Nanobody mutations against a cation transporter

The target is a cation transporter, possibly just one domain of it.

Target sequence: MQNQYRLGVSKVNLVTRKLKLRLIEPPTLQQAVEEIDQLYGLNSVAFDDNKKMLRLAYDASRIGIEDVEAILTKQGMTIDQGWWNRAKEEHYRFVDQNIKDNAAKEPWSCH

Starting nanobody sequence: QVKLEESGGGLVQAGGSLRLSCAASERTDSIYLMAWFRQAPGAEREFVAVIFWISGITYYADSVKGRFTISRDNAKVTVYLQMNNLKREDTAVYFCAVGLDDFPDFEEDEFDYWGQGTQVTVSS

Predicted complex (target, then binder):
């Protein structure tokens, strides 16, 4: 009853992301969103047409921002190359990798 | 409420260096990022540099890349802007800004708090 997360998503690994998109064709956008939504570990994806902003929530131990970007590129879309989006993208990669590294470590073992 | 105290501005000859500081206090455990902006007389305020607090990732405006370095001191909750090889075009009031939100909408200048500004003047 309190299952708020989709299959493959753990709250402790859940991250949120916001990326502005540049080349937005409605059919291509819909296809990209549908494909992203099917990623194992994705919790939610939505597009804010007013701000041209893709909003994501996913389990960063399973998915990285690179997986989302790959789908966008495959569908002929690009992330806005403004300095802010580039800064966010670098930060997202850093955080995703830290979560993946932590998930791969041995649990709190005292040996 | 975050309080920001800027310092380090002044008059310098072209080719010289200055280091700006911006110390944050109160609610500092909520800081997500800190940034520097500048505004020349008669111009719109423009982005200079940003640092994400936790990751330490930095980003710079093209006009200052390679000459300016943003850095932080986590213990003092202070951001610095090292400005080298200063040019007359760098003359401006420099503002420190703080984002407490996970991701402010930068297009709207939605940083949560701003410093009072510190004047940097580069003479020939």
């Amino acid at each position: 009853m309190q299952n708020q997360y989709r299959l493959g998503v753990s709250k402790v690994n859940l991250v949120t992301r916001k990326l502005k998109l540049r080349l937005i064709e409605p059919p291509t956008l819909q296809q990209a969103v549908e494909e992203i939504d099917q990623l194992y570990g994705l919790n939610s994806v939505a597009f804010d047409d007013n701000k041209k902003m893709l909003r994501l929530a996913y389990d960063a131990s399973r998915i990285g921002i690179e997986d989302v970007e790959a789908i966008l590129t495959k569908q002929g879309m690009t992330i806005d190359q403004g300095w802010w989006n580039r800064a966010k993208e670098e930060h997202y990669r850093f955080v995703d990798q830290n979560i993946k590294d932590n998930a791969a470590k041995e649990p709190w073992s005292c040996h | 409420q975050v309080k920001l105290e800027e310092s380090g501005g002044g008059l310098v000859q072209a080719g010289g260096s200055l280091r700006l500081s911006c110390a944050a206090s109160e609610r500092t455990d909520s800081i997500y990022l800190m940034a520097w902006f500048r505004q020349a007389p008669g111009a719109e305020r423009e982005f200079v540099a940003v640092i994400f607090w936790i990751s330490g990732i930095t980003y710079y405006a093209d006009s200052v890349k390679g000459r300016f370095t943003i850095s932080r001191d986590n213990a003092k909750v202070t951001v610095y802007l090292q400005m080298n090889n200063l040019k007359r075009e760098d003359t401006a009031v420099y503002f420190c800004a703080v984002g407490l939100d996970d991701f402010p909408d930068f297009e709207e200048d939605e940083f949560d708090y701003w410093g009072q500004g510190t004047q940097v003047t580069v003479s020939s």

All structures and binding effects here come from computer prediction, not from experiment.

Step 1 puts leucine in place of Glu107 in the nanobody's CDR3 (numbering runs sequentially along each chain), and is predicted to be neutral. Neither version settles into a reliable position on the target, so there are no contacts to compare. The starting sequence remains the baseline, the best design so far.

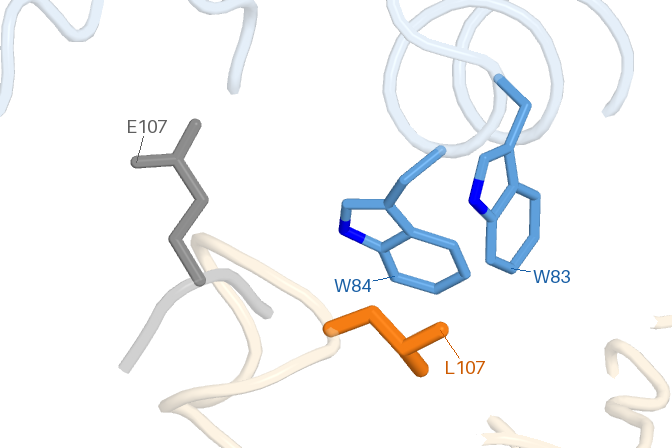
Leucine in place of Glu107 near target Trp83 and Trp84, with the old side chain in gray, the new one in orange and target residues in blue. Each close-up shows one of several predicted models, with close polar atoms joined by dashes; the text counts only contacts that most of the models share.

Step 2 combines methionine in place of Phe52 and leucine in place of Ile57, both in CDR2, with glutamine in place of Glu107. The variant is predicted to bind worse and is dropped. Its placement is still uncertain, so no contact explains the loss.

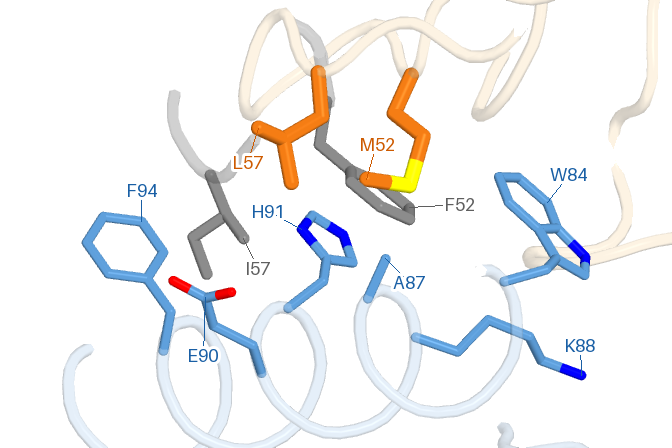
Methionine at 52 and leucine at 57, with target Trp84, Ala87, Glu90 and His91.

In step 3, glutamate in place of Phe52 is expected to hurt. A charged group replaces an aromatic ring, but without a dependable model of the complex, the cause is unclear. Phe52 stays.

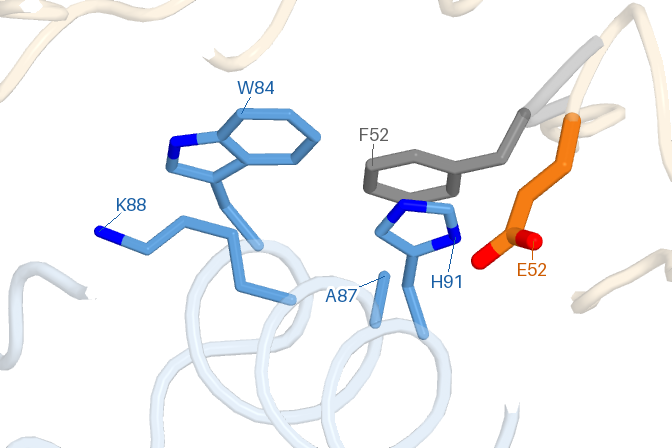
Glutamate at 52, with target Trp84, Ala87, Lys88 and His91.

Step 4 brings tyrosine in place of Phe52, aspartate in place of Ser55, tyrosine in place of Phe103 and asparagine in place of Asp105. This is expected to be a weaker binder. These CDR2 and CDR3 mutations yield no trustworthy interface, and none is kept.

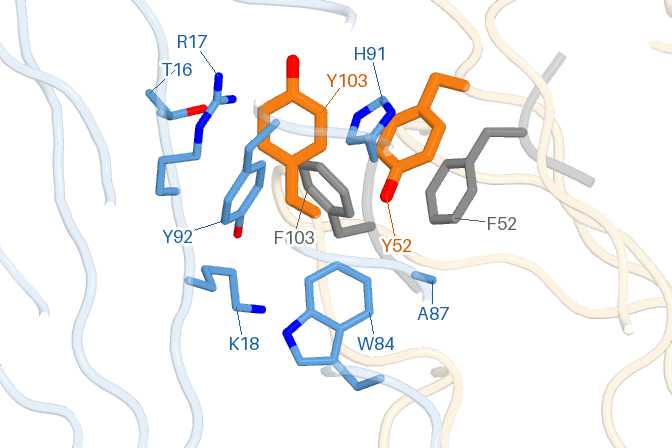
Tyrosines at 52 and 103, with target Arg17, Lys18, Trp84 and His91.

Step 5 has threonine in place of Tyr32 in CDR1, tyrosine in place of Phe52, leucine in place of Tyr59 and glutamate in place of Asp102. The set is predicted to diminish binding and is discarded. Again, there is no settled complex to explain why.

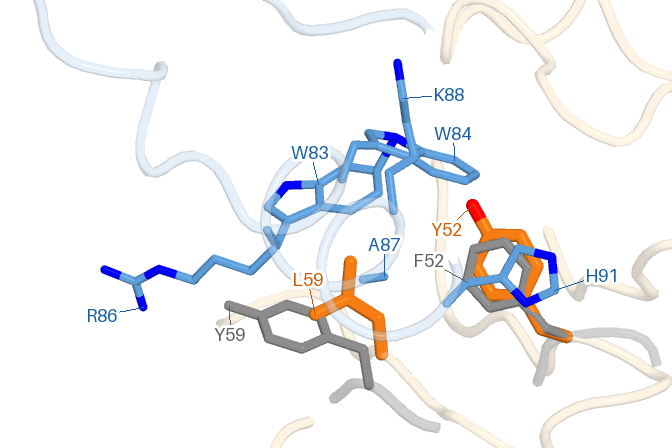
Leucine at 59 and tyrosine at 52, with target Trp83, Trp84 and His91.

Valine in place of Phe52, step 6, is predicted to be deleterious. The binding mode remains unresolved, but valine is hydrophobic too, so hydrophobicity alone seems insufficient here. The baseline is unchanged.

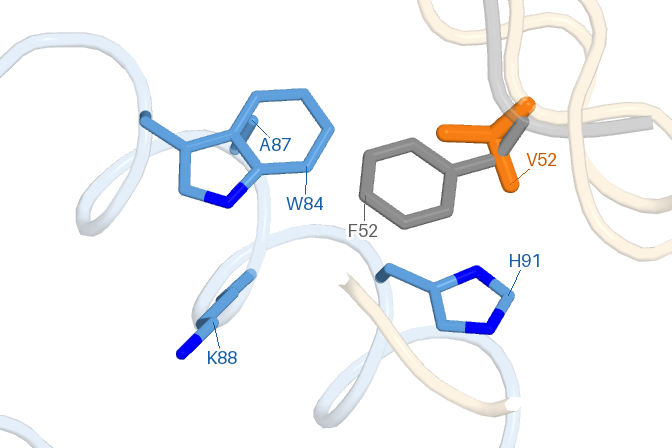
Valine at 52, with target Trp84, Ala87, Lys88 and His91.

Step 7 introduces alanine in place of Ile54, glutamate in place of Asp105 and leucine in place of Phe106. The result is predicted to bind far better and becomes the baseline. A well-defined complex now appears. In CDR3, Glu105 rests against target Lys20 and forms a salt bridge with it, while Leu106 packs against target Trp83 and Trp84. In CDR2, Ala54 only grazes target His91 and Phe94. Glutamate reaches farther than aspartate, and leucine may fit the tryptophans more easily than a rigid ring, but the credit cannot be divided among the three mutations.

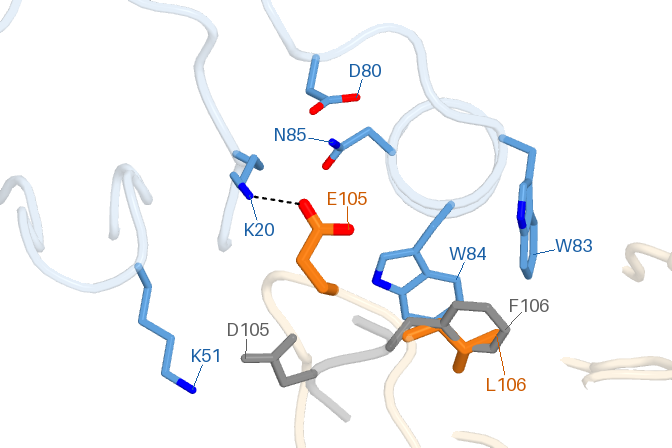
Glutamate at 105 and leucine at 106, with target Lys20, Trp83 and Trp84.

Step 8, arginine in place of Asp102, is expected to hurt badly and is rejected. The aspartate forms a salt bridge with target Lys88, and both packs against and hydrogen bonds to target Lys18 and Tyr92. With arginine, the complex is no longer reliably placed. A long, positive side chain is probably unwelcome between those lysines.

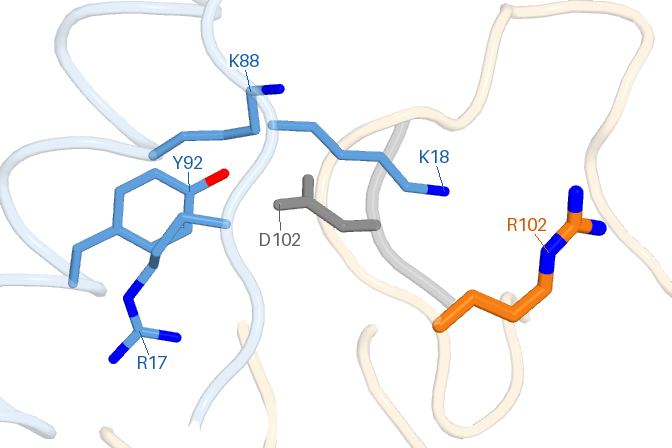
Arginine at 102, overlaid on the baseline complex near target Arg17, Lys18, Lys88 and Tyr92.

Step 9 puts alanine in place of Phe103, which is predicted to boost binding and is carried forward. Phe103 lies against target Trp84, with backbone hydrogen bonds to Trp84 and Lys88. The nanobody now shifts, and Ala103 sits against the target strand at Thr16, Arg17 and Lys18. Binder Tyr32 gains a hydrogen bond to target His91, Ile57 meets target Ala87, and Tyr59 moves from Ala87 to Trp84. Binder Leu33 and Phe47 leave the tryptophans. Removing the ring plausibly lets CDR3 nestle against the strand.

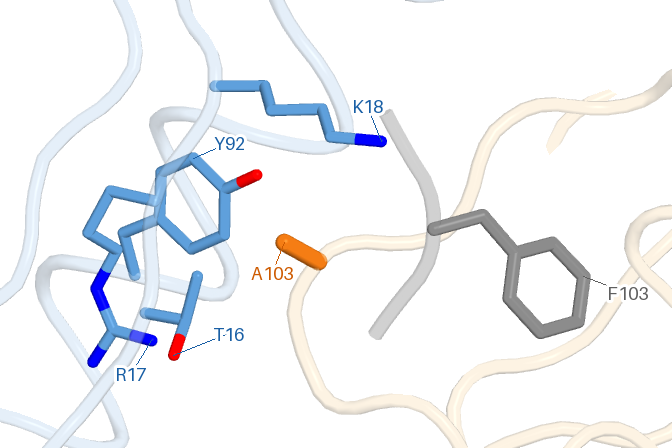
Alanine in place of Phe103, with target Thr16, Arg17, Lys18 and Tyr92.

With lysine in place of Phe52, step 10 is expected to give a much weaker binder. Phe52 covers target Trp84, Ala87, Lys88 and His91, whereas the lysine variant has no dependable placement. Losing the flat ring and adding a positive charge beside Lys88 could both matter. The other replacements tried here also suggest a preference for phenylalanine, which stays.

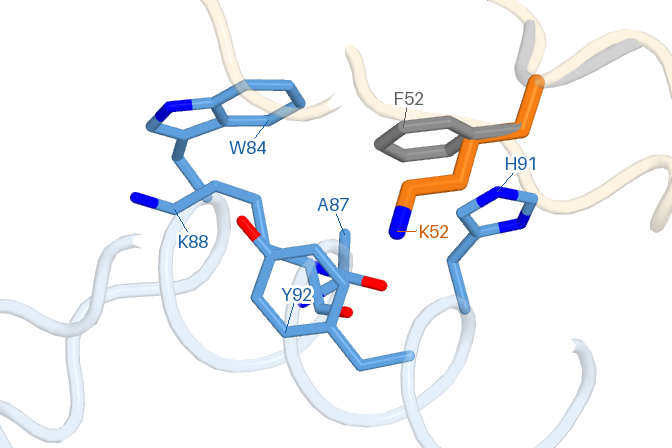
Lysine at 52, overlaid on the baseline complex near target Trp84, Ala87, Lys88 and His91.

Step 11 tries threonine in place of Ser55, phenylalanine in place of Ile57 and aspartate in place of Tyr59. Together they are predicted to be strongly deleterious, and are dropped. Thr55 keeps the serine's hydrogen bond to target His91 but loses target Phe94. Phe57 reaches Phe94, keeps target Glu90 and His91, and gives up Ala87. Asp59 trades the tyrosine's packing on target Trp83 and Trp84 for Ala87, landing near the like charge of Glu90. The nanobody shifts, and its Tyr32 loses His91. Repulsion and lost aromatic packing are plausible causes, though neither is isolated.

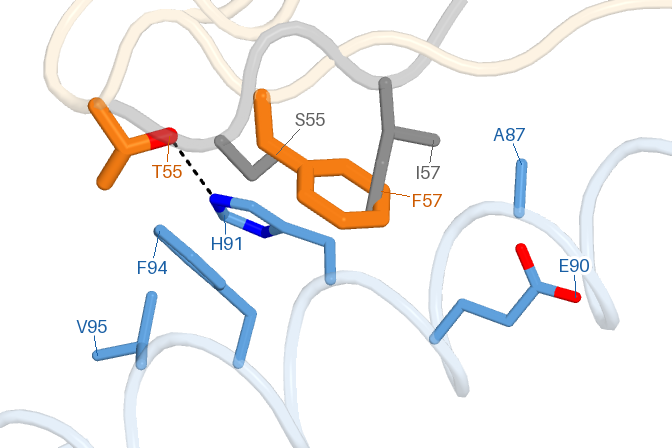
Phenylalanine at 57 and threonine at 55, with target Glu90, His91 and Phe94.

Step 12 uses methionine in place of Val50, valine in place of Asp102, glutamate in place of Ala103 and tryptophan in place of Leu106. This variant is predicted to bind far worse, so the baseline holds. No reliable interface survives. Valine cannot reproduce the aspartate's side-chain hydrogen bonding to target Thr16. The other mutations add bulk against the target strand or near Trp84, so crowding may contribute.

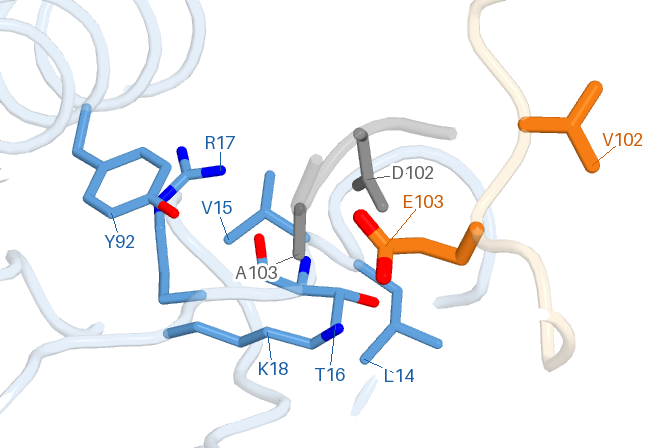
Glutamate at 103 and valine at 102, overlaid on the baseline complex near target Thr16, Arg17 and Lys18.

Isoleucine in place of Pro104, step 13, is expected to make little difference and is not adopted. Proline packs against target Trp84, while isoleucine only brushes Trp84 and Lys88. Binder Val50 gains Trp84, and Asp102 exchanges a hydrogen bond to the target's Thr16 backbone for one to His91 and a salt bridge with Arg17. Binder Tyr32 loses His91. The gains and losses appear to cancel.

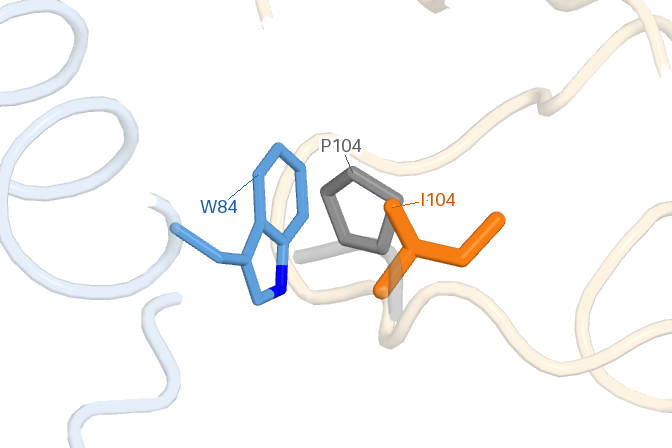
Isoleucine at 104, with target Trp84.

In step 14, leucine in place of Tyr32 is predicted to diminish binding, so tyrosine stays. The tyrosine packs against target His91 and hydrogen bonds to it, while leucine makes no lasting contact. Binder Ala103 also loses target Thr16, and Glu105 loses its hydrogen bond to Trp84. New contacts from Val50 to target Trp84 and Asp102 to Arg17 apparently do not compensate in this background.

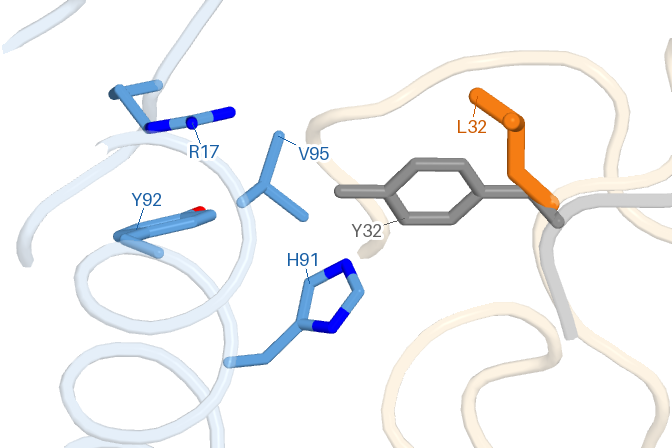
Leucine at 32, with target Arg17, His91, Tyr92 and Val95.

Step 15 combines isoleucine in place of Tyr32, tryptophan in place of Ser55, phenylalanine in place of Asp102 and glutamine in place of Glu105. It is expected to hurt severely and is discarded. The model can no longer place the nanobody with confidence. The original side chains hydrogen bond to target His91, Thr16 and Trp84, and Glu105 pairs with target Lys88. Removing so much polar anchoring while adding large rings is a likely explanation.

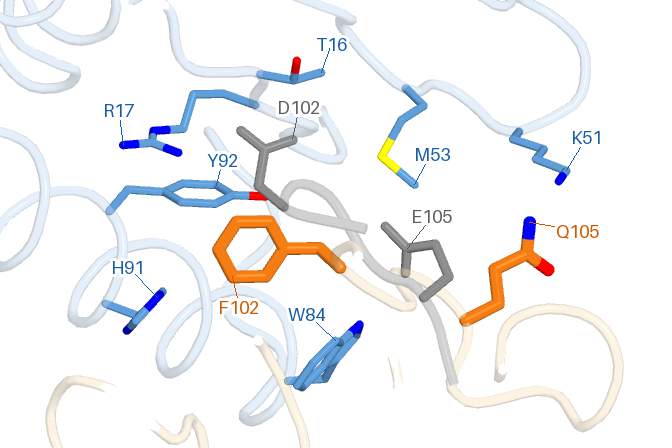
Phenylalanine at 102 and glutamine at 105, overlaid on the baseline complex near target Thr16, Arg17, Met53 and Trp84.

Step 16 places arginine in place of Tyr32, phenylalanine in place of Tyr59, alanine in place of Asp102 and serine in place of Glu105. A much weaker binder is expected, and the set is rejected. The interface again becomes uncertain. Phenylalanine keeps a ring for target Trp83 and Trp84, but the other mutations remove acids and add a positive charge, which probably suits this basic surface poorly.

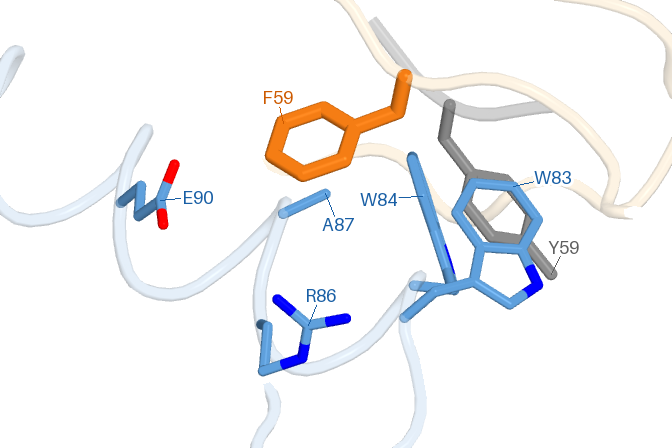
Phenylalanine at 59, with target Trp83, Trp84, Ala87 and Glu90.

Serine in place of Tyr59, step 17, is predicted to bind worse and is not kept. Tyrosine spans target Trp83 and Trp84, but the short serine reaches only Trp83. Binder Phe47 and Leu106 also pick up Trp83, yet this seems not to replace a broad ring lying across both tryptophans.

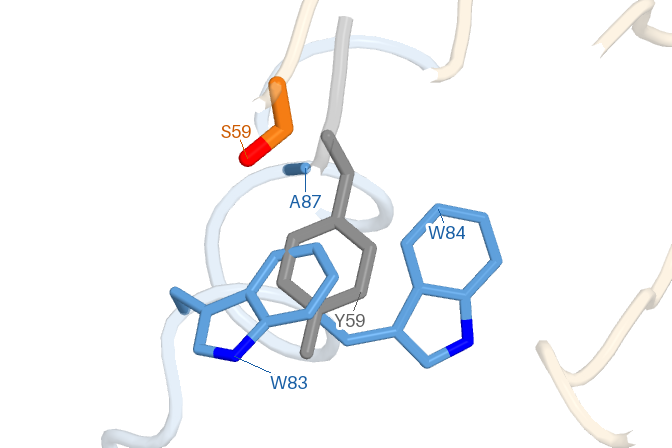
Serine at 59, with target Trp83, Trp84 and Ala87.

Step 18 brings glutamine in place of Tyr32, leucine in place of Trp53, valine in place of Ile57 and isoleucine in place of Pro104. The combination is predicted to be beneficial and becomes the baseline. Gln32 gives up the tyrosine's hold on target His91, and binder position 53 has no stable contact before or after. Val57 retains target Ala87, Glu90 and His91, and Ile104 retains Trp84. Elsewhere, Val50 gains target Trp84, while Asp102 leaves target Thr16 and forms a salt bridge with Arg17, with binder Asp101 taking over the hydrogen bonding to Thr16. This rearrangement may help, but parts of it also occur in steps 13 and 14, so the contacts do not fully explain the gain. Tyr32 is evidently dispensable in this combination.

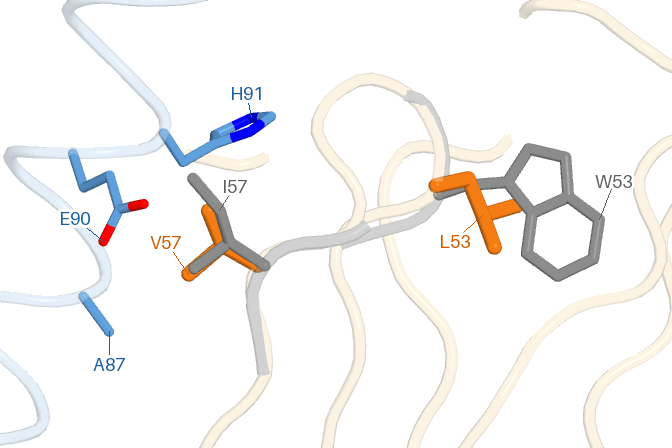
Valine at 57 and leucine at 53, with target Ala87, Glu90 and His91.

Step 19 tries methionine in place of Phe52, glutamate in place of Ala103 and aspartate in place of Glu105. It is predicted to diminish binding sharply and is dropped. Met52 keeps target Trp84 and His91 but exchanges Lys88 for Ala87. Glu103 hydrogen bonds to target Thr16 but loses Arg17. The shorter Asp105 keeps the salt bridge with target Lys88 but no longer reaches target Met53. Binder Asp101 loses Thr16, and Asp102 loses target Tyr92. The larger residue at 103 may displace its neighbors, though any of the three mutations could contribute.

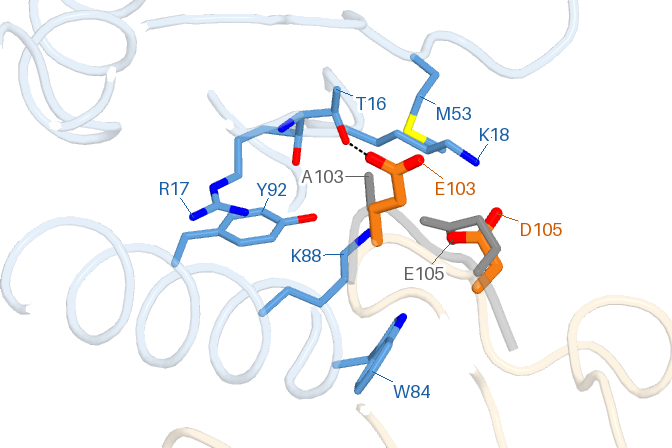
Glutamate at 103 and aspartate at 105, with target Thr16, Lys18, Met53 and Lys88.

The best design overall comes from step 18 and is predicted to bind far better than the start, with a confidently modelled interface. It carries Gln32, Leu53, Ala54, Val57, Ala103, Ile104, Glu105 and Leu106.

Final sequence: QVKLEESGGGLVQAGGSLRLSCAASERTDSIQLMAWFRQAPGAEREFVAVIFLASGVTYYADSVKGRFTISRDNAKVTVYLQMNNLKREDTAVYFCAVGLDDAIELEEDEFDYWGQGTQVTVSS

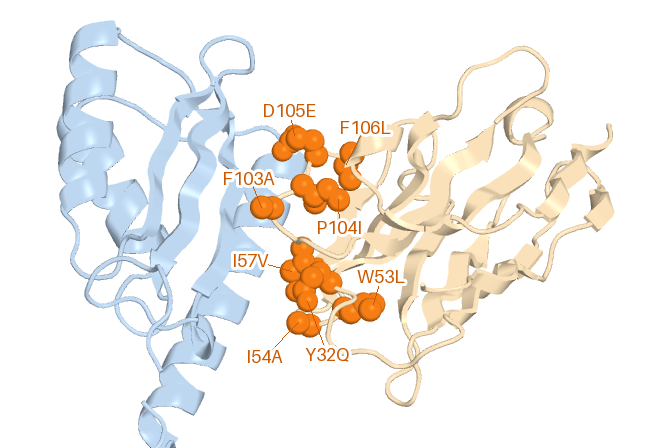
The final complex, with the target in pale blue, the nanobody in pale orange and side chains that differ from the start as orange spheres.

The predictions favor a binder that covers the target's aromatic helical face with CDR2 and part of CDR3. Phe52 should span target Trp84, Lys88 and His91, and Tyr59 should lie across Trp83 and Trp84. The aliphatic Val50, Ile104 and Leu106 complete the packing around Trp84. Farther along the helix, a small Ser55 hydrogen bonds to target His91, and a compact Val57 fits against Ala87, Glu90 and His91.

They also favor an acidic CDR3 facing the target's basic residues: Asp102 pairs with target Arg17, Glu105 with Lys88 and Glu110 with Lys18, while Asp101 hydrogen bonds to Thr16. Position 103 does best as a small alanine against the strand. The clearest things to avoid are replacing Phe52, putting a positive charge at 102, shrinking Tyr59 and restoring a ring at 103. Removing the CDR3 acids at 102 and 105 together, or putting an acid at 59 near target Glu90, also looks unfavorable, although that evidence comes only from combined mutations.